Substitutions in a nanobody against an archaeal OB domain protein

The starting design is a 117-residue nanobody (VHH) that sits mainly on the strands of an archaeal OB domain-containing protein and reaches into neighbouring loops. All structures here are predicted, and effects on binding are computed from them rather than measured. Numbering runs sequentially along each chain, not by an antibody scheme.

Target sequence: MKAKDLRAESKVDSIELTVTSKGEVREFSSRSGAVGKVCDCKVKDADGDELQVTLWNEEIERVQANDRIRISNGWVREWRGNLQVSAGRYGRLEVLK

Starting nanobody: QVQLQESGGGLVQAGGSLRLSCKASGIDFDVSEVTWYRQAPGKERELVALINVFGDTYTVDSVKGRFTISRDNVQNTVYLEMNNLKPEDTAVYYCNAFDSLEAVGYWGQGTQVTVSS

Here is the predicted structure of the unmutated complex.
């Protein structure tokens, strides 16, 4: 799939992206003491169309700027007019060589 | 078992106000991002407003200045305060909670909002 095929609040079967930059890592916690990390990345597809990828927890360490990645069975959401893709619990993020 | 329960919908005249609630159970609400969506008859479901785990909010342009999203983590509840309602706001309103630690989203059943002219 390409960026132009994505729709907010829908699944993405498979998309390949190039990371152009990583944003700031932010931490959050719950009253139970659980901790999580999130990082929004700017990415582009093969057509040069820009979007964002949200990296959660251990994914953040695995992905660097300029990496090519594949997200399979991911989820698309909208934030401030931008589409953001994440792998989620049931998806997969791969760093391509 | 995760459950999201919307309430506060109803029939209101144009220019009126409603406050929707989305109460969550079975989920770690403190680490959940909550989004309000709406779906009018014959149309696709659309995003209305979002609040993330940090309390940052986003509202789409069509309702900006009229709708306000907020959360009360003690009550495990997200609110959508809707002011200056218009007939085009008529829709079923759904909440979606995305658990940031599990990276899984959950849907509520929806609540009807009807705005008469």

CDR1 lies along target residues Phe28 to Arg31, CDR2 covers the target's Arg26, Phe28 and Trp79, and CDR3 runs from the target's Phe28 and Trp56 to its Gly88 to Tyr90 loop. Each variant is built on the best design so far, the reference, and compared with it. Substitutions always refer to the binder.

When you put p.Phe54Ile/p.Asp56Tyr into the binder, predicted affinity falls. In CDR2, Phe54 lies against target Arg26, Glu27, Phe28 and Val38, while Asp56 forms a salt bridge with that arginine. The variant has no reliable pose. Losing either the flat ring or the negative charge could be responsible.

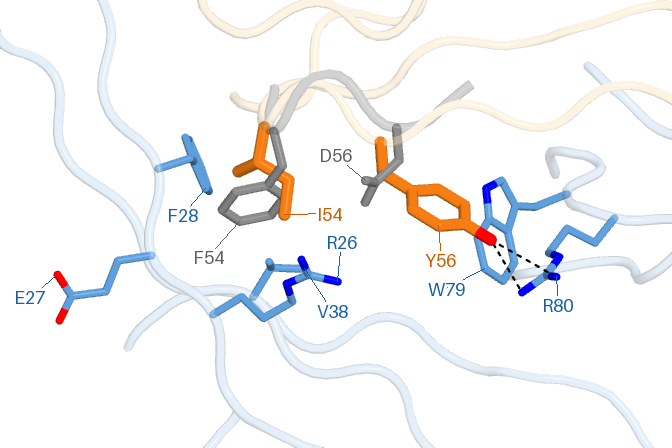
Close-up of p.Phe54Ile/p.Asp56Tyr by target Arg26, Phe28 and Trp79, with old side chains gray, new ones orange and target residues blue. Dashes in these pictures mark polar contacts in a single prediction; the text goes by what most predictions agree on, which may be fewer bonds.

For modelled binding, p.Val104Arg is harmful. The CDR3 valine rests on target Arg89 and Tyr90, and with arginine there the complex cannot be placed confidently. A positive charge beside the target's Arg89 may be a liability in this version of the loop.

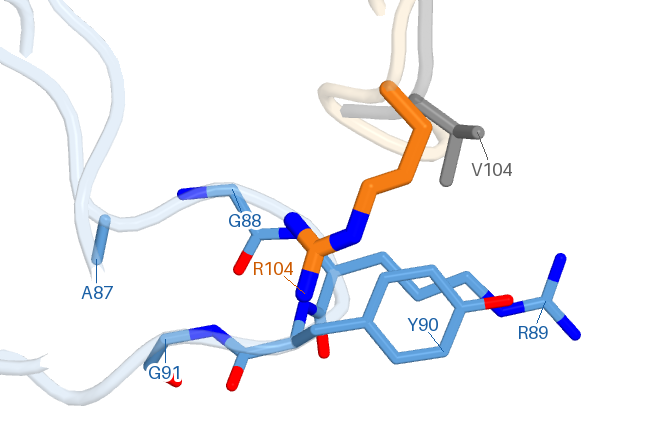
p.Val104Arg laid onto the reference pose, beside target Arg89 and Tyr90.

If p.Asp56Glu/p.Leu101Gly is applied, binding is expected to stay about flat. Glu56 keeps both the salt bridge to target Arg26 and the contact with target Trp79. In CDR3, Gly101 gives up leucine's packing on target Phe28 and only grazes target Val35. Unless the effects cancel, either acid serves at 56 and the leucine adds little. The reference stays.

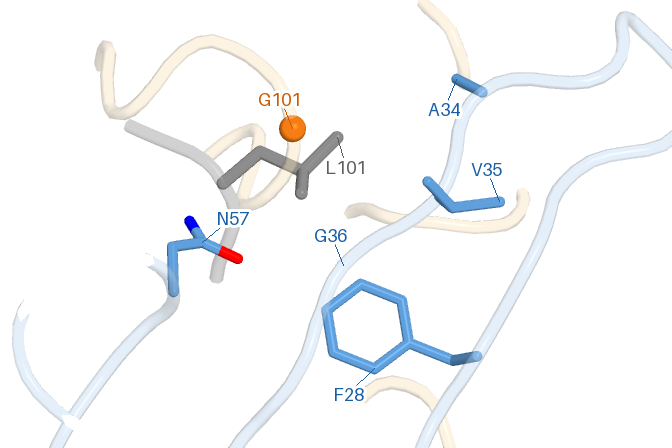
p.Leu101Gly near target Phe28 and Val35.

Computed affinity following p.Leu50Phe/p.Val104Asp turns out lower. Leu50 in CDR2 touches target Trp79, and Val104 leans on the target's Arg89 loop. An aspartate near that arginine looks attractive on paper, but the pair yields no dependable complex, and the blame cannot be divided.

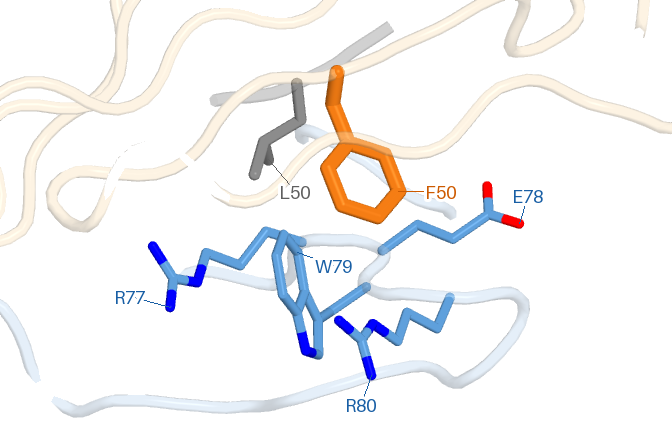
p.Leu50Phe beside target Arg77 and Trp79.

The p.Leu50Tyr/p.Asp56Asn variant is one to drop, with weaker predicted binding. Both original residues contact target Trp79, and no clear pose emerges once they change. Tyrosine may crowd the tryptophan, while neutral asparagine cannot form a salt bridge with target Arg26.

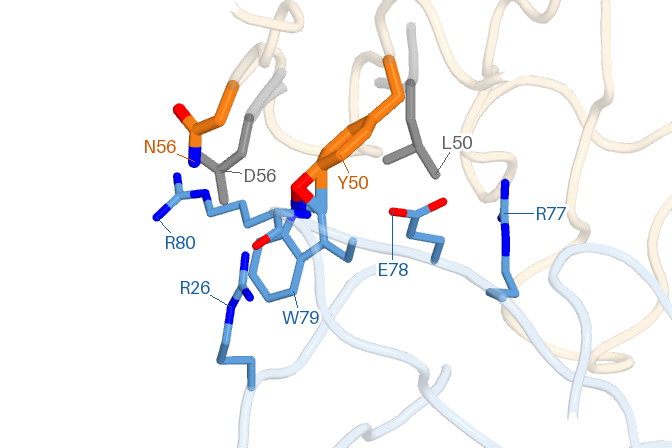
p.Leu50Tyr/p.Asp56Asn with target Arg26 and Trp79.

Variant p.Asp28Leu/p.Phe98His behaves as a poorer binder in the model. Asp28 in CDR1 hydrogen bonds to target Ser30, which a leucine side chain cannot do. Phe98 in CDR3 has no stable target contact, though it might support its own loop. The variant's placement is uncertain, so these remain guesses.

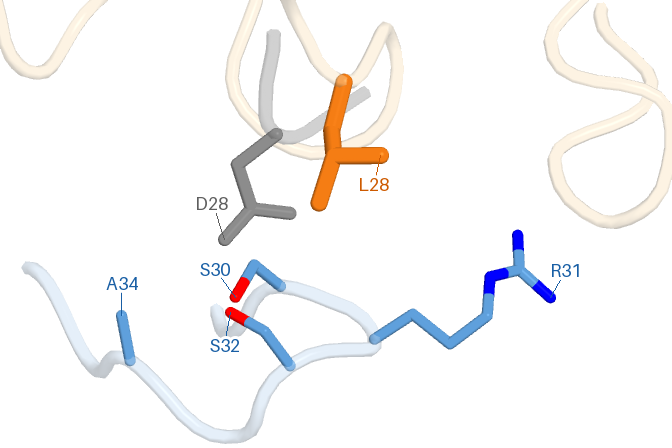
p.Asp28Leu near target Ser30 and Arg31.

With p.Asn52Met/p.Phe54Arg in CDR2, predicted affinity falls. Asn52 only brushes target Trp79, so the more obvious suspect is swapping the well-packed Phe54 for a positive charge next to target Arg26. There is no trustworthy pose to check this against.

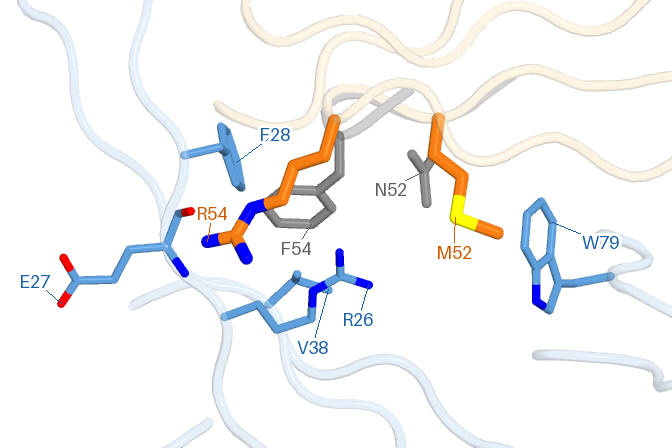
p.Asn52Met/p.Phe54Arg laid onto the reference pose, near target Arg26, Phe28 and Trp79.

For predicted binding, p.Ser100Ala is highly beneficial. This CDR3 position sits against target Phe28 and Trp56. Alanine keeps both contacts and adds a backbone hydrogen bond to target Asn57. Further off, binder Val31 reaches target Ser29, and binder Thr57 and Tyr58 gain hydrogen bonds to target Arg80 and Glu78 respectively. Removing a hydroxyl from between aromatic rings probably lets the whole face seat better. This becomes the reference.

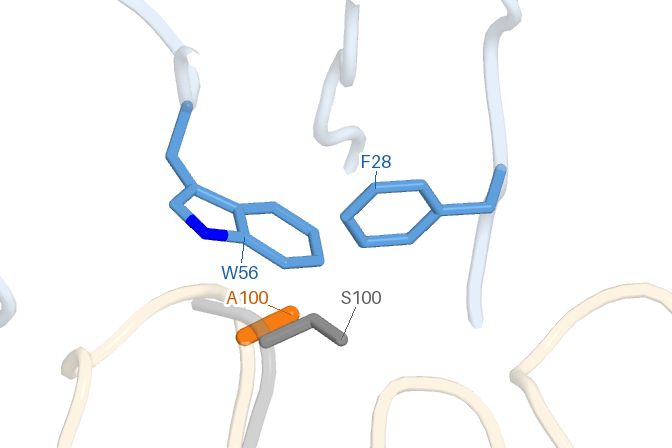
p.Ser100Ala against target Phe28 and Trp56.

Apply p.Glu102Asp/p.Val104Arg and expected binding goes down sharply. Glu102 forms a salt bridge with target Arg89, which Val104 also touches. Shortening the acid while adding a positive charge could upset that arrangement, but the new complex is too uncertain to show how.

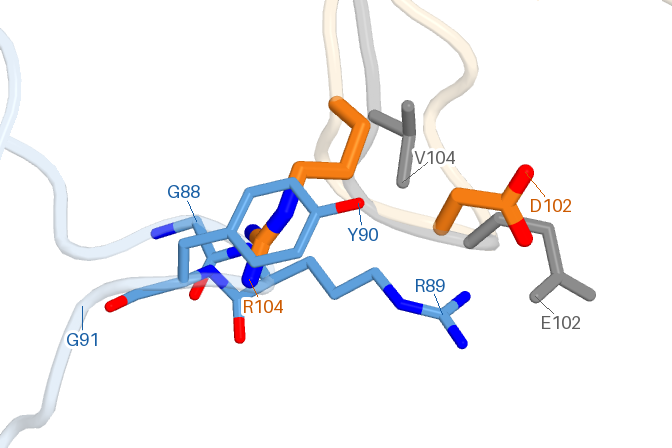
p.Glu102Asp/p.Val104Arg laid onto the reference pose, by target Arg89 and Tyr90.

Modelled affinity after p.Phe54Leu/p.Leu101Gly is much lower, and no convincing pose remains. Leu101 packs against target Phe28 and Ala34 in the reference, but glycine was tolerated there earlier. Suspicion therefore falls on Leu54, which is hydrophobic but lacks the broad ring that spans the target's Arg26 to Phe28 strand.

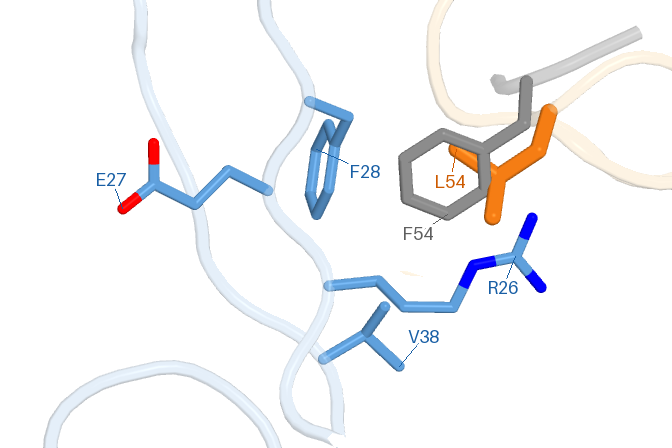
p.Phe54Leu over target Arg26, Glu27, Phe28 and Val38.

The p.Ala103Leu/p.Val104Arg variant is a keeper, predicted to bind better. Leu103 retains alanine's contacts with target Gly88 and Arg89, including the backbone hydrogen bond to the latter, and extends to target Trp56. Arg104 packs on target Arg89 despite their like charges. Given arginine's earlier showing, the added leucine contact is the likelier source of the gain, though it is never tested alone. Both substitutions enter the reference.

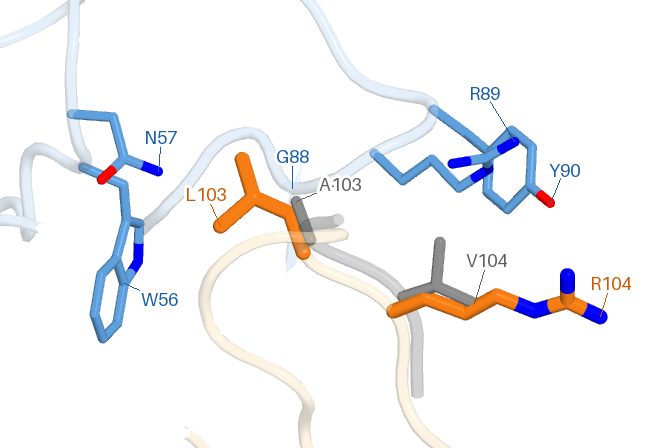
p.Ala103Leu/p.Val104Arg with target Trp56, Gly88 and Arg89.

Variant p.Leu50Glu behaves as a badly compromised binder in the prediction. Leu50 now touches target Arg77 and Trp79. Glutamate keeps only the tryptophan and makes no salt bridge with the arginine. Binder Leu47 also loses target Glu9, and Ala100 loses its bond to target Asn57. A charge seems to be costly in this sheltered spot.

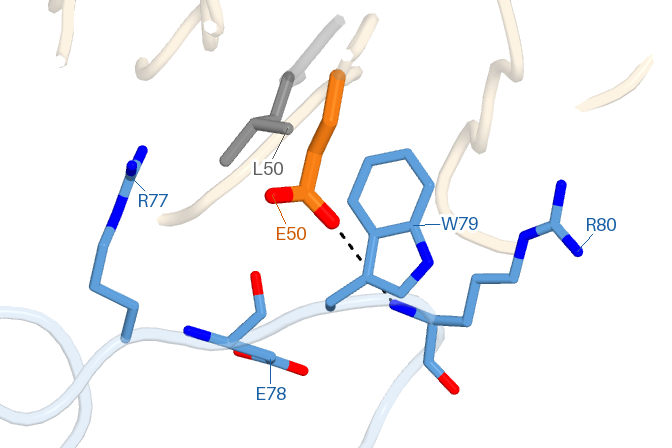
p.Leu50Glu beside target Arg77 and Trp79.

When you introduce p.Arg104Met, predicted affinity holds. Methionine removes the like-charge pairing, stays against target Arg89 and picks up target Tyr90, all for no clear gain. With Leu103 present, position 104 apparently does not need its charge, nor suffer much from it. The reference keeps arginine.

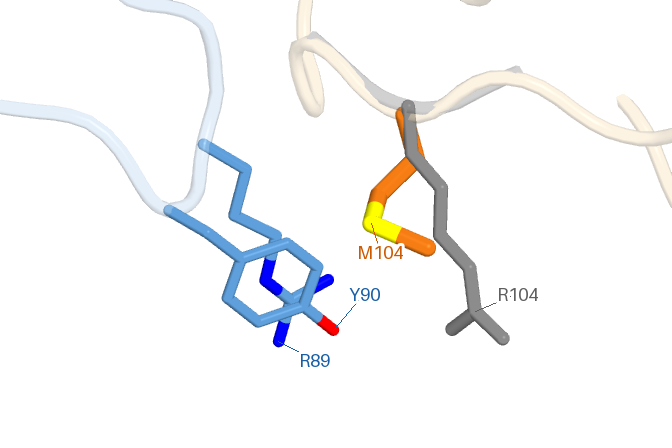
p.Arg104Met by target Arg89 and Tyr90.

For computed binding, p.Asp30Gly is very harmful. The CDR1 aspartate packs on target Ser30 and Arg31, holding the arginine through both a salt bridge and a bond to its backbone. Glycine makes no lasting contact. Binder Asp28 shifts from target Ser30 to the Arg31 backbone, and framework Asn76 lets go of Arg31. A new contact between binder Glu33 and target Trp56 does not compensate, suggesting that Asp30 organises this edge of the interface.

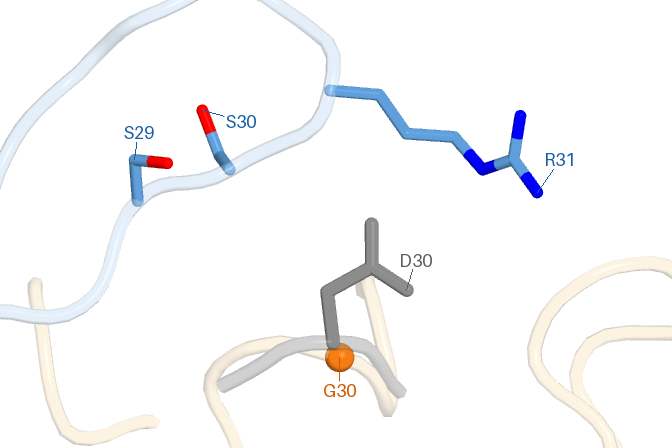
p.Asp30Gly next to target Ser30 and Arg31.

If p.Asp28Gln/p.Phe54Glu is applied, predicted binding drops steeply and the pose becomes unreliable. Glutamine changes the reach and charge of the residue bonding to target Ser30. Glu54 could in principle pair with target Arg26, but it sacrifices the ring against target Phe28 and Val38. Either change may be at fault.

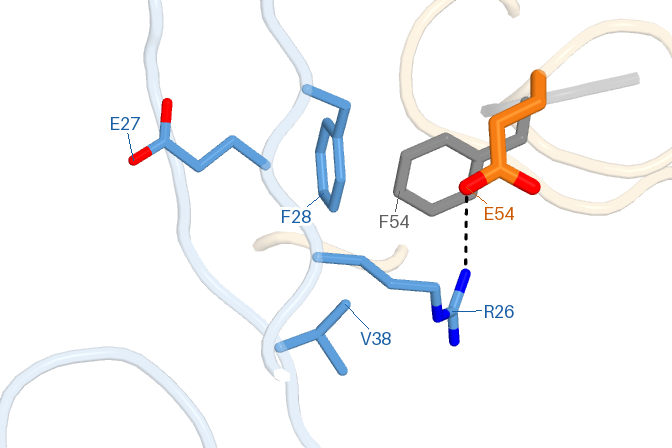
p.Phe54Glu over target Arg26, Phe28 and Val38.

Computed affinity following p.Val31Ile/p.Leu50Val turns out higher. Ile31 in CDR1 covers target Phe28, Ser29 and Ser30, as valine did, with one more carbon. Val50 keeps target Trp79 but leaves target Arg77. Binder Asp28 gains a hydrogen bond to target Ser32, while Leu101 comes away from target Phe28 and Ala34. A snugger fit is plausible, although the contacts do not say which substitution helps. Both are carried forward.

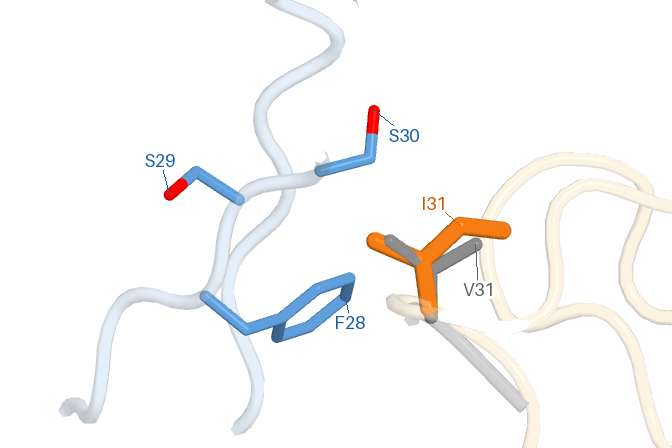
p.Val31Ile against target Phe28, Ser29 and Ser30.

The p.Thr57Leu/p.Ala100Gln variant is a discard, with far weaker modelled binding. In CDR2, Leu57 loses threonine's backbone bond to target Arg80 and hardly makes contact. Gln100 still meets target Phe28 and Trp56 but loses the bond to target Asn57, and binder Phe98 loses its contact with Trp56. This fits a preference for a small nonpolar residue at 100, though position 57 may share the blame.

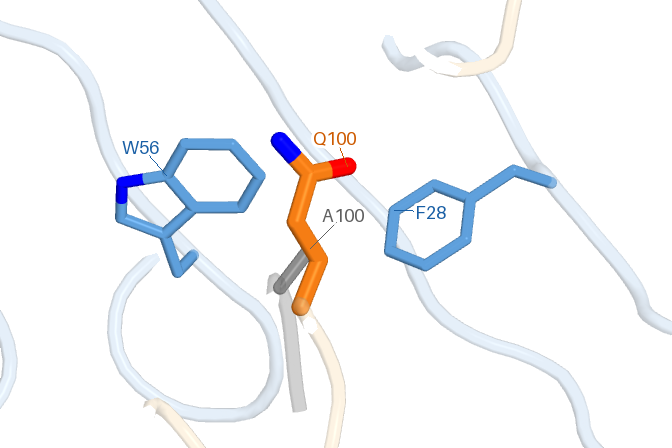
p.Ala100Gln against target Phe28 and Trp56.

Variant p.Asp28Asn/p.Asp56Thr behaves as a much weaker binder in the model. Asn28 loses the hydrogen bonds to target Ser30 and Ser32, and Thr56 keeps target Trp79 but forfeits the salt bridge to target Arg26. Ala100 also loses its bond to target Asn57. CDR3 gains contacts with target Arg89 and Tyr90, but these apparently cannot make up for removing the two acids.

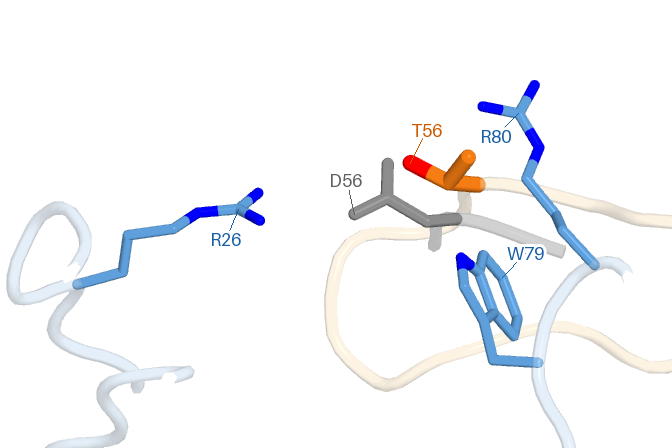
p.Asp56Thr near target Arg26 and Trp79.

The best design overall is p.Val31Ile/p.Leu50Val/p.Ser100Ala/p.Ala103Leu/p.Val104Arg. It has a confidently modelled interface and is predicted to bind far better than the start.

Final nanobody: QVQLQESGGGLVQAGGSLRLSCKASGIDFDISEVTWYRQAPGKERELVAVINVFGDTYTVDSVKGRFTISRDNVQNTVYLEMNNLKPEDTAVYYCNAFDALELRGYWGQGTQVTVSS

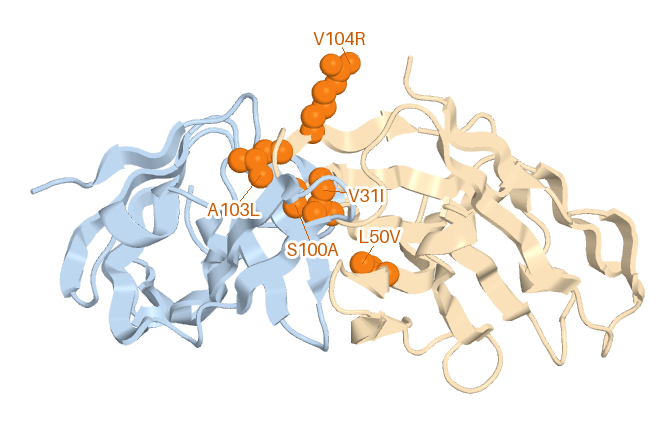
The final complex, with the target pale blue, the binder pale orange and side chains that differ from the start as orange spheres.

The predictions favor close nonpolar packing on the target's Phe28, Trp56 and Trp79. The clearest case is a small alanine at binder position 100. Leucine at 103, isoleucine at 31 and valine at 50 also suit these surfaces, though each arrives as part of a pair. Keep phenylalanine at 54, since every variant replacing it fares worse, albeit always alongside another change.

Around that core, the predictions favor binder acids: Asp30 for target Arg31, Asp or Glu at 56 for target Arg26 and, less certainly, Asp28 for the target's Ser30 and Ser32. Preserve the backbone bonds from binder positions 57, 100 and 103 to target Arg80, Asn57 and Arg89 respectively. Position 101 looks permissive, and 104 takes arginine or methionine once Leu103 is present. Avoid stripping those acids, putting glutamate or probably an aromatic ring at 50, or placing a polar side chain at 100.